Researcher: The target is a TetR family transcriptional regulator from Betaproteobacteria: MCPESVERSRAEVRRAQILAAAVDCFRQHGFHGASIAQISKAAGMSPGHIYHYFENKEAIISAIVAGDLERFLILTAEIRSACNVREAMLARVGEGIDECLDQQTAGLKLEIVAEASRNPHVAEIVRSADKVCRESLMLTIRDTRRAAGHEDDDATLAAMVEVFISMFEGLQIRTIRNPGIDRSIVIPLFQNALRALLDQSP

The starting design is an 80-residue minibinder: MLIEYDKKYKRFKIRVDLEAEGKDLEEFKKLMNEFAEKFGYTFFVVPPTLFAMKQKEKSEKTPEEIGEELRELIREFLSR

The predicted pose of the binder on its target:
Amino acid sequence: MCPESVERSRAEVRRAQILAAAVDCFRQHGFHGASIAQISKAAGMSPGHIYHYFENKEAIISAIVAGDLERFLILTAEIRSACNVREAMLARVGEGIDECLDQQTAGLKLEIVAEASRNPHVAEIVRSADKVCRESLMLTIRDTRRAAGHEDDDATLAAMVEVFISMFEGLQIRTIRNPGIDRSIVIPLFQNALRALLDQSP
Amino acid sequence: MLIEYDKKYKRFKIRVDLEAEGKDLEEFKKLMNEFAEKFGYTFFVVPPTLFAMKQKEKSEKTPEEIGEELRELIREFLSR
């Protein structure tokens, strides 16, 4: 039996409302400063109603991280499905750069990572998602490299993945420290650096 | 089965567990690629159980019309 249409169920709508309220609370107050009580008030629901969908704040973080991961997996799969993987990769980098330069998104991601440094439950959430992210990116970089005639071992590809991620994570921090960053100049230079990484000889 | 349309990316997201439905992945992929080509979309797999179709060319039909046809096609496939 086919379970679903394109329409969301009432439960999915409520869950999305809670997540949106929680994201706003985390952005405004940080992870520790945001309580279930504040989230329930922002969502227009009772705390008991929130607990129906999420056991605790860590479960809410898990849902946020899972949503980000899903978007990344779709993006990398799209790149791998393209006729010209290299061109698709470089074109989609611009979207990644734009997301990194969004201060609200950057702030929330940094808040979650900071919590992971001292909260083992959050650490497991972010590390589990990062492993899947790194695997998908590694497959995508491998395809890009093979299209250019390079055959790389896993260790080399893993190192390229780390550099690639480091560049984007570094850019996120720049938006907080230097909000006046000139996107029109930085984006092309950032793209050139990524192109050089993807084209380098083993 | 869940089918969602993302207007920003001009993309359908399809969630269906073919293994749980007892259906062949390669047969499903062939069907989805034929559908995608018909409407100017590109179909791709997002492991483990997610699929997507992104618009690459203008279509005579709206995303709502295409989404309805996609839903019915997948329902028919799953009912076989």
């Amino acid at each position: 039996m086919c379970p679903e249409s394109v329409e969301r169920s009432r439960a999915e709508v409520r869950r999305a409302q809670i997540l949106a309220a929680a994201v706003d609370c985390f952005r405004q107050h940080g992870f520790h400063g945001a309580s279930i009580a504040q989230i329930s008030k922002a969502a227009g629901m009772s705390p008991g109603h929130i607990y129906h969908y999420f056991e605790n704040k860590e479960a809410i973080i898990s849902a946020i991280v899972a949503g980000d991961l899903e978007r990344f997996l779709i993006l990398t799969a799209e790149i791998r499905s393209a006729c010209n993987v290299r061109e698709a990769m470089l074109a989609r980098v611009g979207e990644g750069i734009d997301e990194c330069l969004d201060q609200q998104t950057a702030g929330l991601k940094l808040e979650i990572v900071a919590e992971a440094s001292r909260n083992p439950h959050v650490a497991e959430i972010v590390r589990s998602a990062d492993k899947v992210c790194r695997e998908s990116l590694m497959l995508t970089i491998r395809d890009t490299r093979r299209a250019a005639g390079h055959e790389d071992d896993d260790a080399t590809l893993a190192a390229m993945v780390e550099v690639f991620i480091s560049m984007f994570e570094g850019l996120q921090i720049r938006t907080i420290r230097n909000p006046g960053i000139d996107r029109s100049i930085v984006i092309p230079l950032f793209q050139n650096a990524l192109r050089a990484l993807l084209d380098q000889s083993p | 089965m869940l089918i969602e349309y993302d207007k920003k990316y001009k993309r359908f997201k399809i969630r269906v567990d073919l293994e749980a439905e007892g259906k062949d992945l390669e047969e499903f992929k062939k069907l989805m690629n034929e559908f995608a080509e018909k409407f100017g979309y590109t179909f791709f797999v997002v492991p483990p159980t997610l699929f997507a179709m992104k618009q690459k060319e203008k279509s005579e039909k709206t995303p709502e019309e295409i989404g309805e046809e996609l839903r019915e096609l997948i329902r028919e496939f799953l009912s076989r």

How does it sit?

Modeller: All structures and binding outcomes here are computed, and none has been measured. The binder lays its sheet against a target helix. Binder residues Phe44, Val46 and Leu50 cover a patch around the target's Leu73, Ile74 and Ala77. At its edges, binder Lys13 and Arg15 form salt bridges with target Glu70, and binder Lys54 pairs with target Glu78.

Researcher: What happens with arginine in place of both Pro47 and Lys56 in the binder?

Modeller: Predicted affinity rises, and this becomes the baseline. Pro47 has no lasting target contact, whereas Arg47 grazes the target's Leu69, Leu73 and Val132. Position 56 stays out of contact. Arginine's reach at 47 may help, but neither swap is tested alone.

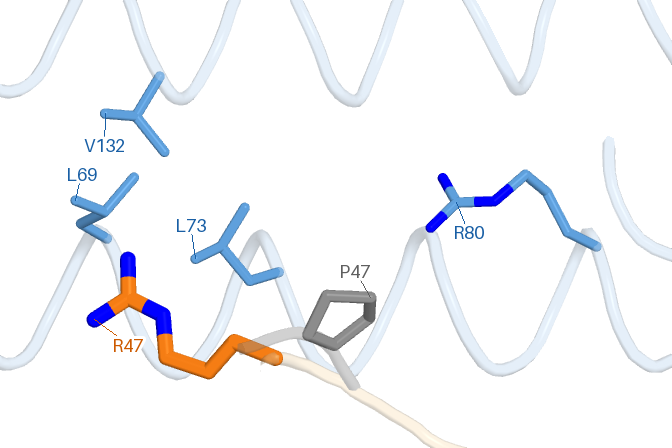
Arginine (orange) in place of Pro47 (gray), with target Leu69, Leu73, Arg80 and Val132 in blue. Each close-up shows one of several predicted models, with close polar atoms joined by dashes; the discussion ignores those that don't recur across predictions.

Researcher: And asparagine in place of Asp6, lysine in place of Arg15 and proline in place of Val45?

Modeller: The design ranks about the same, so the baseline stays. Lys15 preserves the salt bridge to target Glu70, Pro45 brushes target Ala77 as valine does, and position 6 remains unengaged. The pose shifts, with binder Lys13 settling against target Glu70 and Ile74.

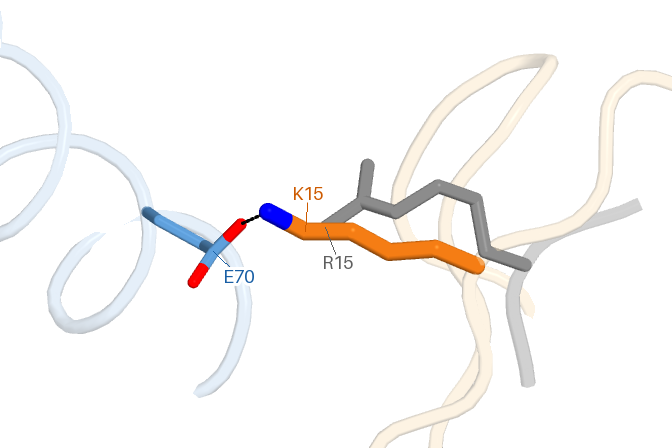
Lysine in place of Arg15, with target Glu70.

Researcher: Lysine in place of Arg11, with tyrosine in place of Glu64?

Modeller: That ranks worse. Lys11 still rests on target Ile74 and adds a salt bridge to target Glu78, while position 64 has no stable contact either way. These contacts don't explain the decline.

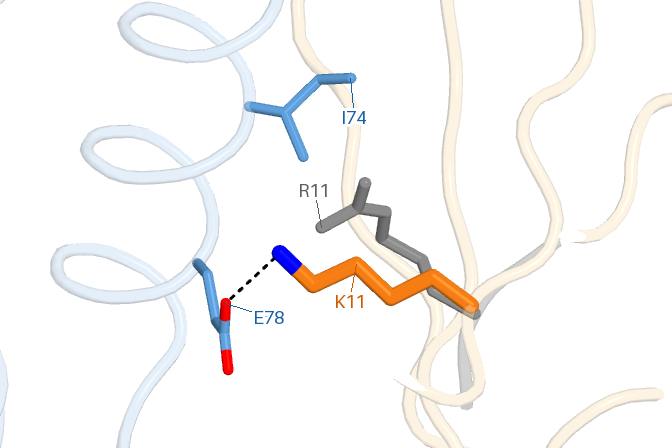
Lysine in place of Arg11, with target Ile74 and Glu78.

Researcher: How about phenylalanine in place of Leu2 and alanine in place of Leu50?

Modeller: Predicted affinity falls sharply, and no reliable pose emerges. In the baseline, Leu2 just reaches target Glu12 and Leu50 lies against target Glu70. Alanine may leave a gap, or phenylalanine may fit poorly.

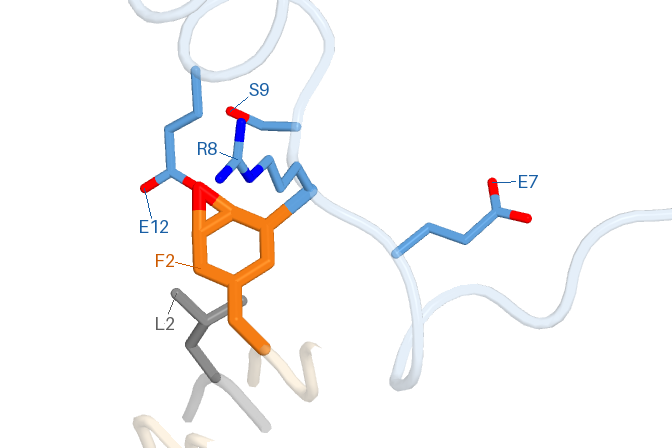
Phenylalanine in place of Leu2, with target Glu7, Arg8, Ser9 and Glu12.

Researcher: Tryptophan in place of Phe44 and tyrosine in place of Val46?

Modeller: This underperforms badly in silico and cannot be placed with confidence. Phe44 ordinarily covers the target's Ile74, Ala77, Glu78 and Ser81, and Val46 meets its Leu73 and Ile74. Both swaps add bulk, which probably crowds the helix.

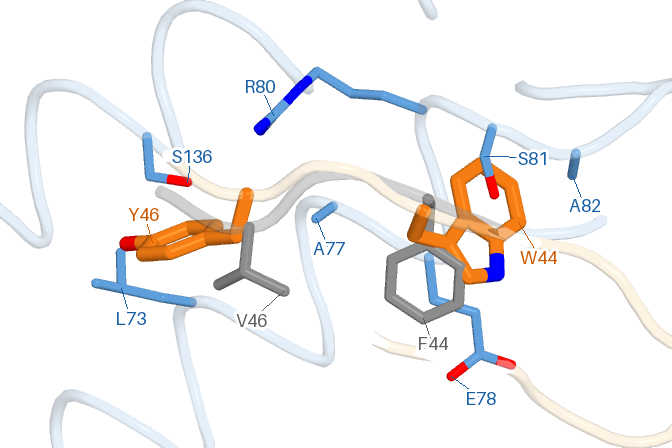
Tryptophan in place of Phe44 and tyrosine in place of Val46, overlaid on the earlier pose, with target Leu73, Ala77, Glu78 and Ser81.

Researcher: What about glycine in place of Thr49 and leucine in place of Arg71?

Modeller: It outperforms the baseline in silico, and both swaps carry forward. Neither old residue holds a target contact, nor does Gly49, but Leu71 leans on target Glu7. Binder Leu2 now meets target Arg8, and binder Ile3 gains packing and a backbone hydrogen bond with target Val6. Leucine may help the target's N-terminal segment settle alongside the binder's first strand.

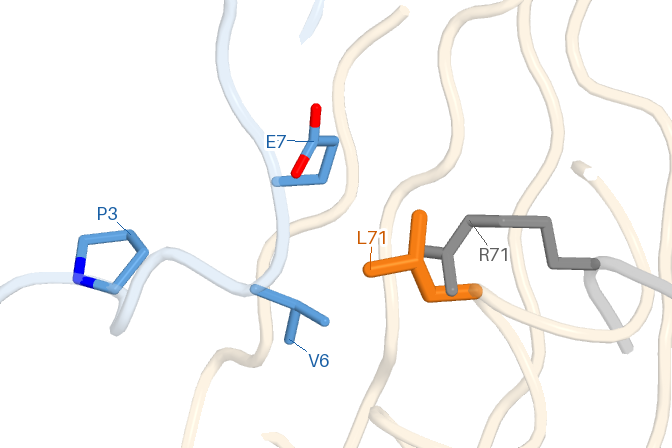
Leucine in place of Arg71, with target Pro3, Val6 and Glu7.

Researcher: Phenylalanine in place of Ile3 and lysine in place of Tyr5?

Modeller: The design ranks far worse. Ile3 has packing and backbone hydrogen bonds with target Val6 and Glu7, and Tyr5 pairs with the backbone of target Glu4. Neither replacement maintains a contact. Binder Tyr9 also loses target Glu99, and binder Leu71 loses target Glu7. Even backbone pairing seems to depend on suitable side chains.

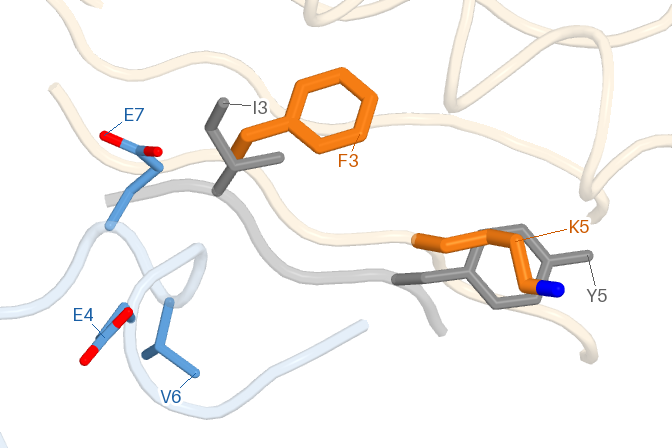
Phenylalanine in place of Ile3 and lysine in place of Tyr5, with target Glu4, Val6 and Glu7.

Researcher: Histidine in place of Tyr5, lysine in place of Glu37 and proline in place of Val45?

Modeller: Predicted affinity rises, and all three join the baseline. His5 keeps the backbone bond to target Glu4, position 37 remains out of contact, and position 45 still skims target Ala77. The unchanged contacts leave the gain unexplained.

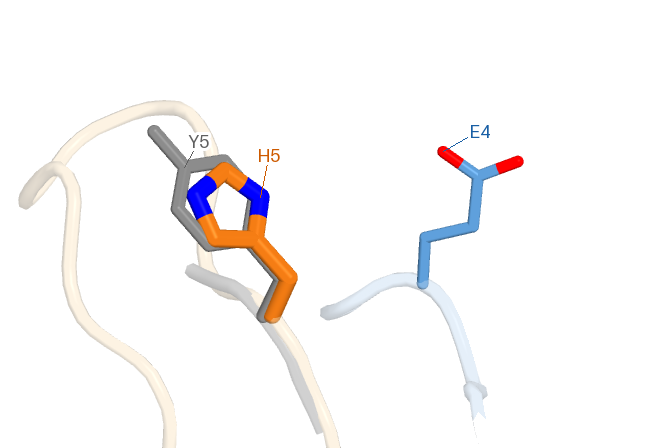
Histidine in place of Tyr5, with target Glu4.

Researcher: What comes of alanine in place of Asp6 and leucine in place of Glu64?

Modeller: Predicted affinity falls steeply, with no dependable pose. Asp6 only grazes target Pro3, and Glu64 sits near the like charge of target Glu4. Removing that repulsion might be expected to help, so the contacts offer little explanation.

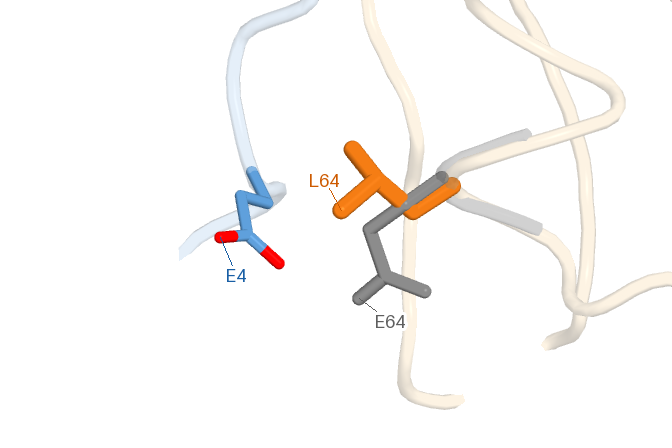
Leucine in place of Glu64, overlaid on the earlier pose, with target Glu4.

Researcher: Asparagine in place of the binder's Glu4, and lysine in place of His5?

Modeller: It ranks far worse, and its placement is uncertain. Binder Glu4 normally rests on target Pro3 and forms a salt bridge with target Arg8, while His5 bonds to the target's backbone. Neutral asparagine cannot make that bridge, though lysine could also disturb the strand pairing.

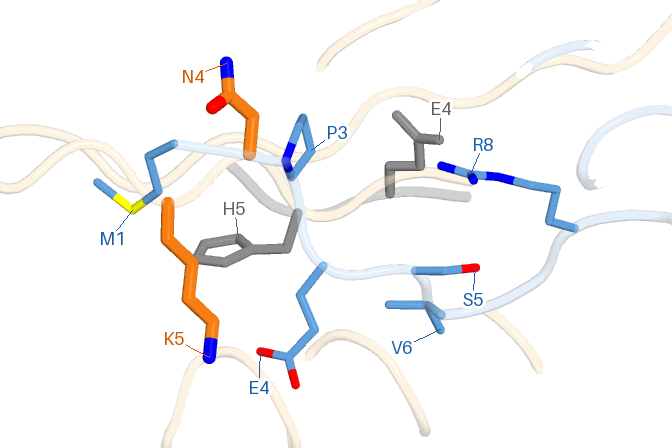
Asparagine in place of Glu4 and lysine in place of His5, overlaid on the earlier pose, with target Pro3, Glu4 and Arg8.

Researcher: And tyrosine in place of His5, with serine in place of Glu68?

Modeller: Predicted affinity is about level, so the baseline stands. Position 5 loses its backbone bond to target Glu4, and position 68 stays unengaged. The bridge from binder Glu4 to target Arg8 disappears, but one forms between binder Lys8 and target Glu99, perhaps compensating.

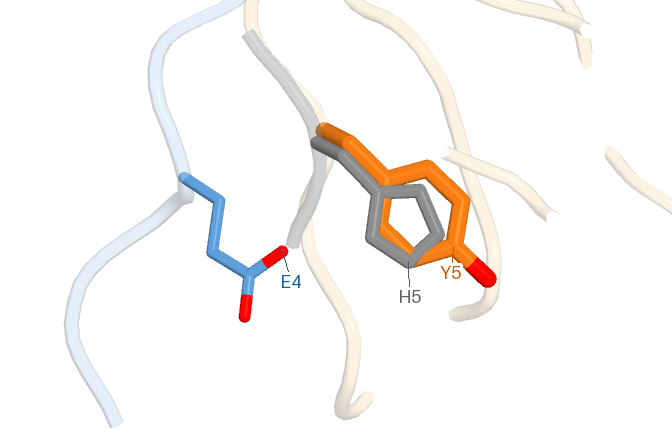
Tyrosine in place of His5, with target Glu4.

Researcher: Leucine in place of Met1 and lysine in place of Phe44?

Modeller: The design heavily underperforms in silico, without a convincing pose. Met1 only brushes the target's Glu7, Arg8 and Ser9, whereas Phe44 covers its Ala77, Glu78 and Ser81. Trading that broad ring for a flexible, charged chain is the likelier cause, though it isn't isolated.

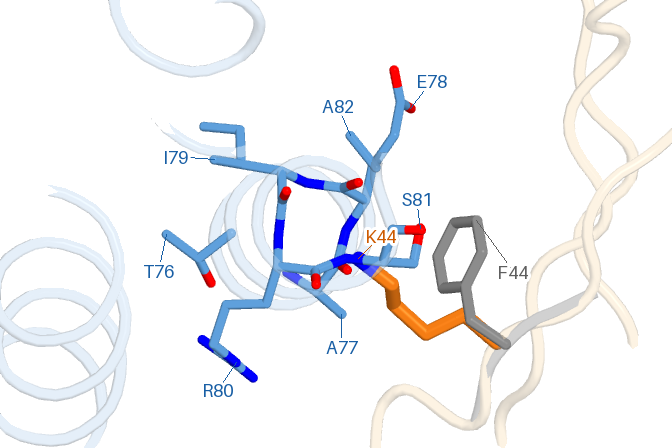
Lysine in place of Phe44, overlaid on the earlier pose, with target Ala77, Glu78 and Ser81.

Researcher: How about isoleucine in place of binder Glu4, lysine in place of Tyr9 and tyrosine in place of Arg47?

Modeller: That ranks far worse. Ile4 gives up target Pro3 and Arg8, and neighbouring Ile3 loses its packing against target Glu7. Position 9 trades a hydrogen bond to target Glu99 for a salt bridge to target Glu95. Tyr47 keeps target Leu73, but a hydrogen bond replaces arginine's bridge to target Glu70. The lost pairings may outweigh the new one.

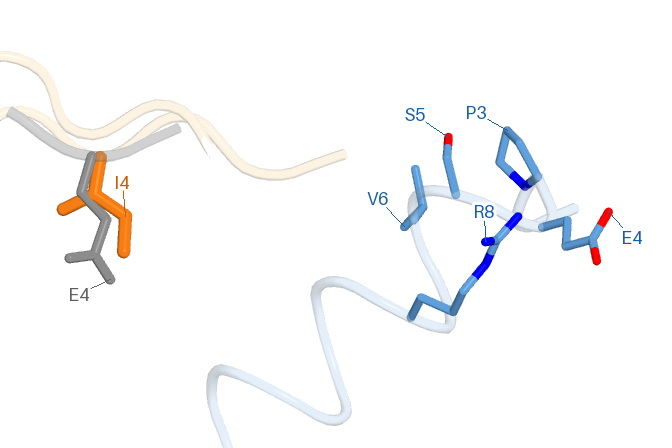
Isoleucine in place of Glu4, with target Pro3, Ser5 and Arg8.

Researcher: Tryptophan in place of Tyr9 and tyrosine in place of Lys54?

Modeller: Predicted affinity falls a long way, leaving no trustworthy pose. Tyr9 hydrogen-bonds to target Glu99, and Lys54 both lies against target Glu78 and pairs with its charge. The swaps remove a hydroxyl at 9 and a positive charge at 54, and either could matter on this acidic surface.

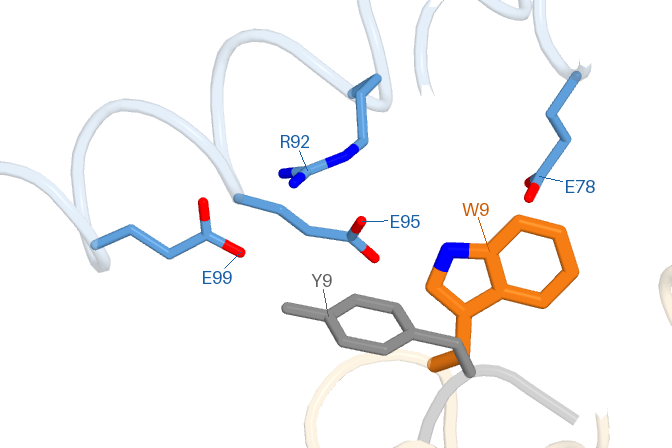
Tryptophan in place of Tyr9, overlaid on the earlier pose, with target Glu78, Arg92, Glu95 and Glu99.

Researcher: Methionine in place of Leu2, with lysine in place of Arg11?

Modeller: This underperforms in silico. Met2 keeps target Arg8 but loses target Glu12. Lys11 retains the bridge to target Glu78 and adds one to target Glu95, yet leaves target Ile74, which binder Phe44 picks up. Also lost are binder Ile3's packing against target Glu7, binder Tyr9's hydrogen bond and binder Lys54's salt bridge. Both designs with Lys11 rank worse, hinting that arginine suits this position, although each carries another swap.

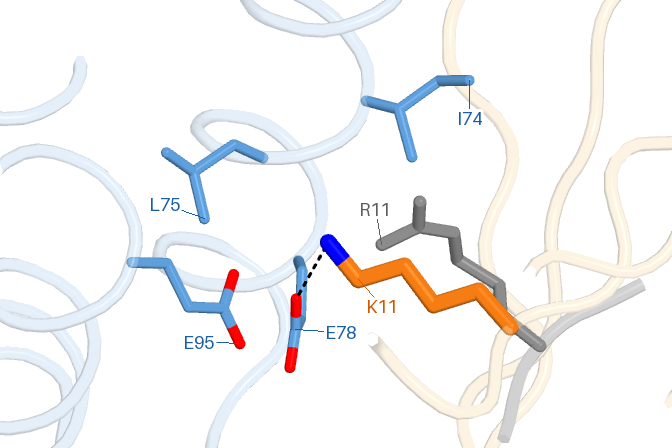
Lysine in place of Arg11, with target Ile74, Leu75, Glu78 and Glu95.

Researcher: Valine in place of Phe12 and isoleucine in place of Arg15?

Modeller: The design ranks worse. Position 12 loses its light touch on target Val6. Arg15 bridges the target's Glu12 and Glu70, whereas isoleucine merely grazes the latter, so lost charge is a plausible cause. Binder Leu2 and Ile3 also let go of target Arg8 and Glu7, respectively.

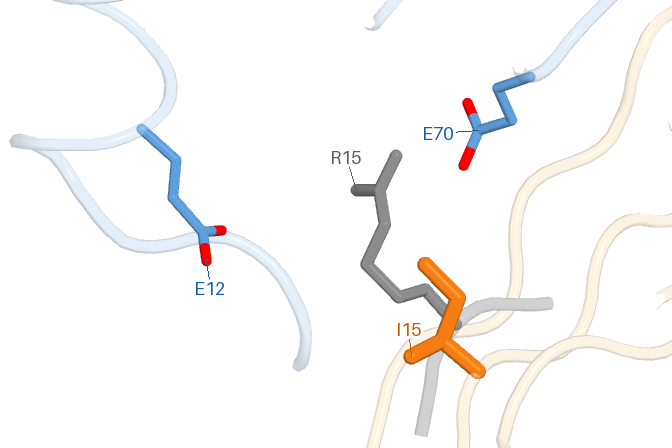
Isoleucine in place of Arg15, with target Glu12 and Glu70.

Researcher: And glutamine in place of binder Glu4, with isoleucine in place of Val46?

Modeller: Predicted affinity falls. Gln4 keeps target Pro3 and adds target Ser5, but lacks the bridge to target Arg8. Ile46 holds the target's Leu73 and Ile74 while losing its Ala77. Either the missing charge or the altered fit could be responsible.

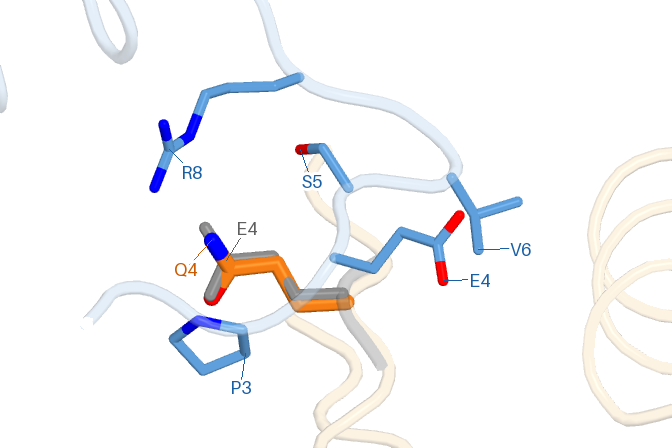
Glutamine in place of Glu4, with target Pro3, Ser5 and Arg8.

Researcher: Which design is best overall?

Modeller: The one carrying His5, Lys37, Pro45, Arg47, Gly49, Arg56 and Leu71. It ranks far better than the start and has a confidently predicted interface.

Its sequence is: MLIEHDKKYKRFKIRVDLEAEGKDLEEFKKLMNEFAKKFGYTFFPVRPGLFAMKQREKSEKTPEEIGEELLELIREFLSR

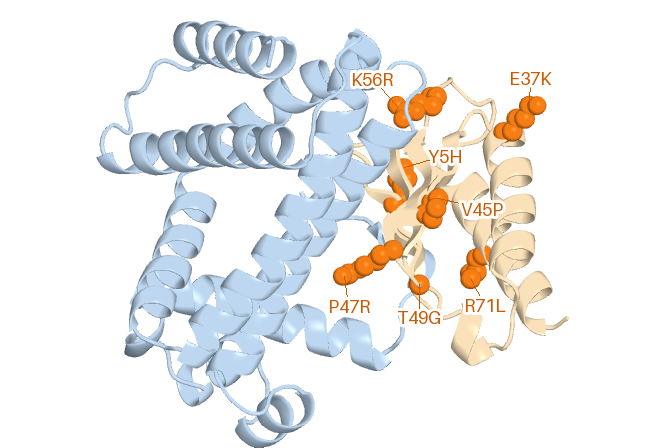
The whole final complex, with the target pale blue, the binder pale orange and side chains that differ from the start as orange spheres.

Researcher: What does this target want from a binder?

Modeller: The predictions favor holding two surfaces, though the combined swaps make each position's role an inference. On the target helix, they favor the binder's hydrophobic Phe44, Val46 and Leu50, bordered by positive side chains: Lys13, Arg15 and Arg47 for target Glu70, and Arg11 and Lys54 for target Glu78. Binder Tyr9 adds a hydrogen bond to target Glu99.

Along the target's N-terminal strand, they favor backbone pairing through binder Ile3 and His5, with tyrosine also tolerated at 5. Binder Leu2 and Leu71 supply packing, and an acidic side chain at binder position 4 meets target Arg8.

They disfavor designs that enlarge positions 44 and 46 together, put a charge at 44, shrink 50, introduce lysine at 5 or 11, or remove the charges at 4, 15, 47 or 54.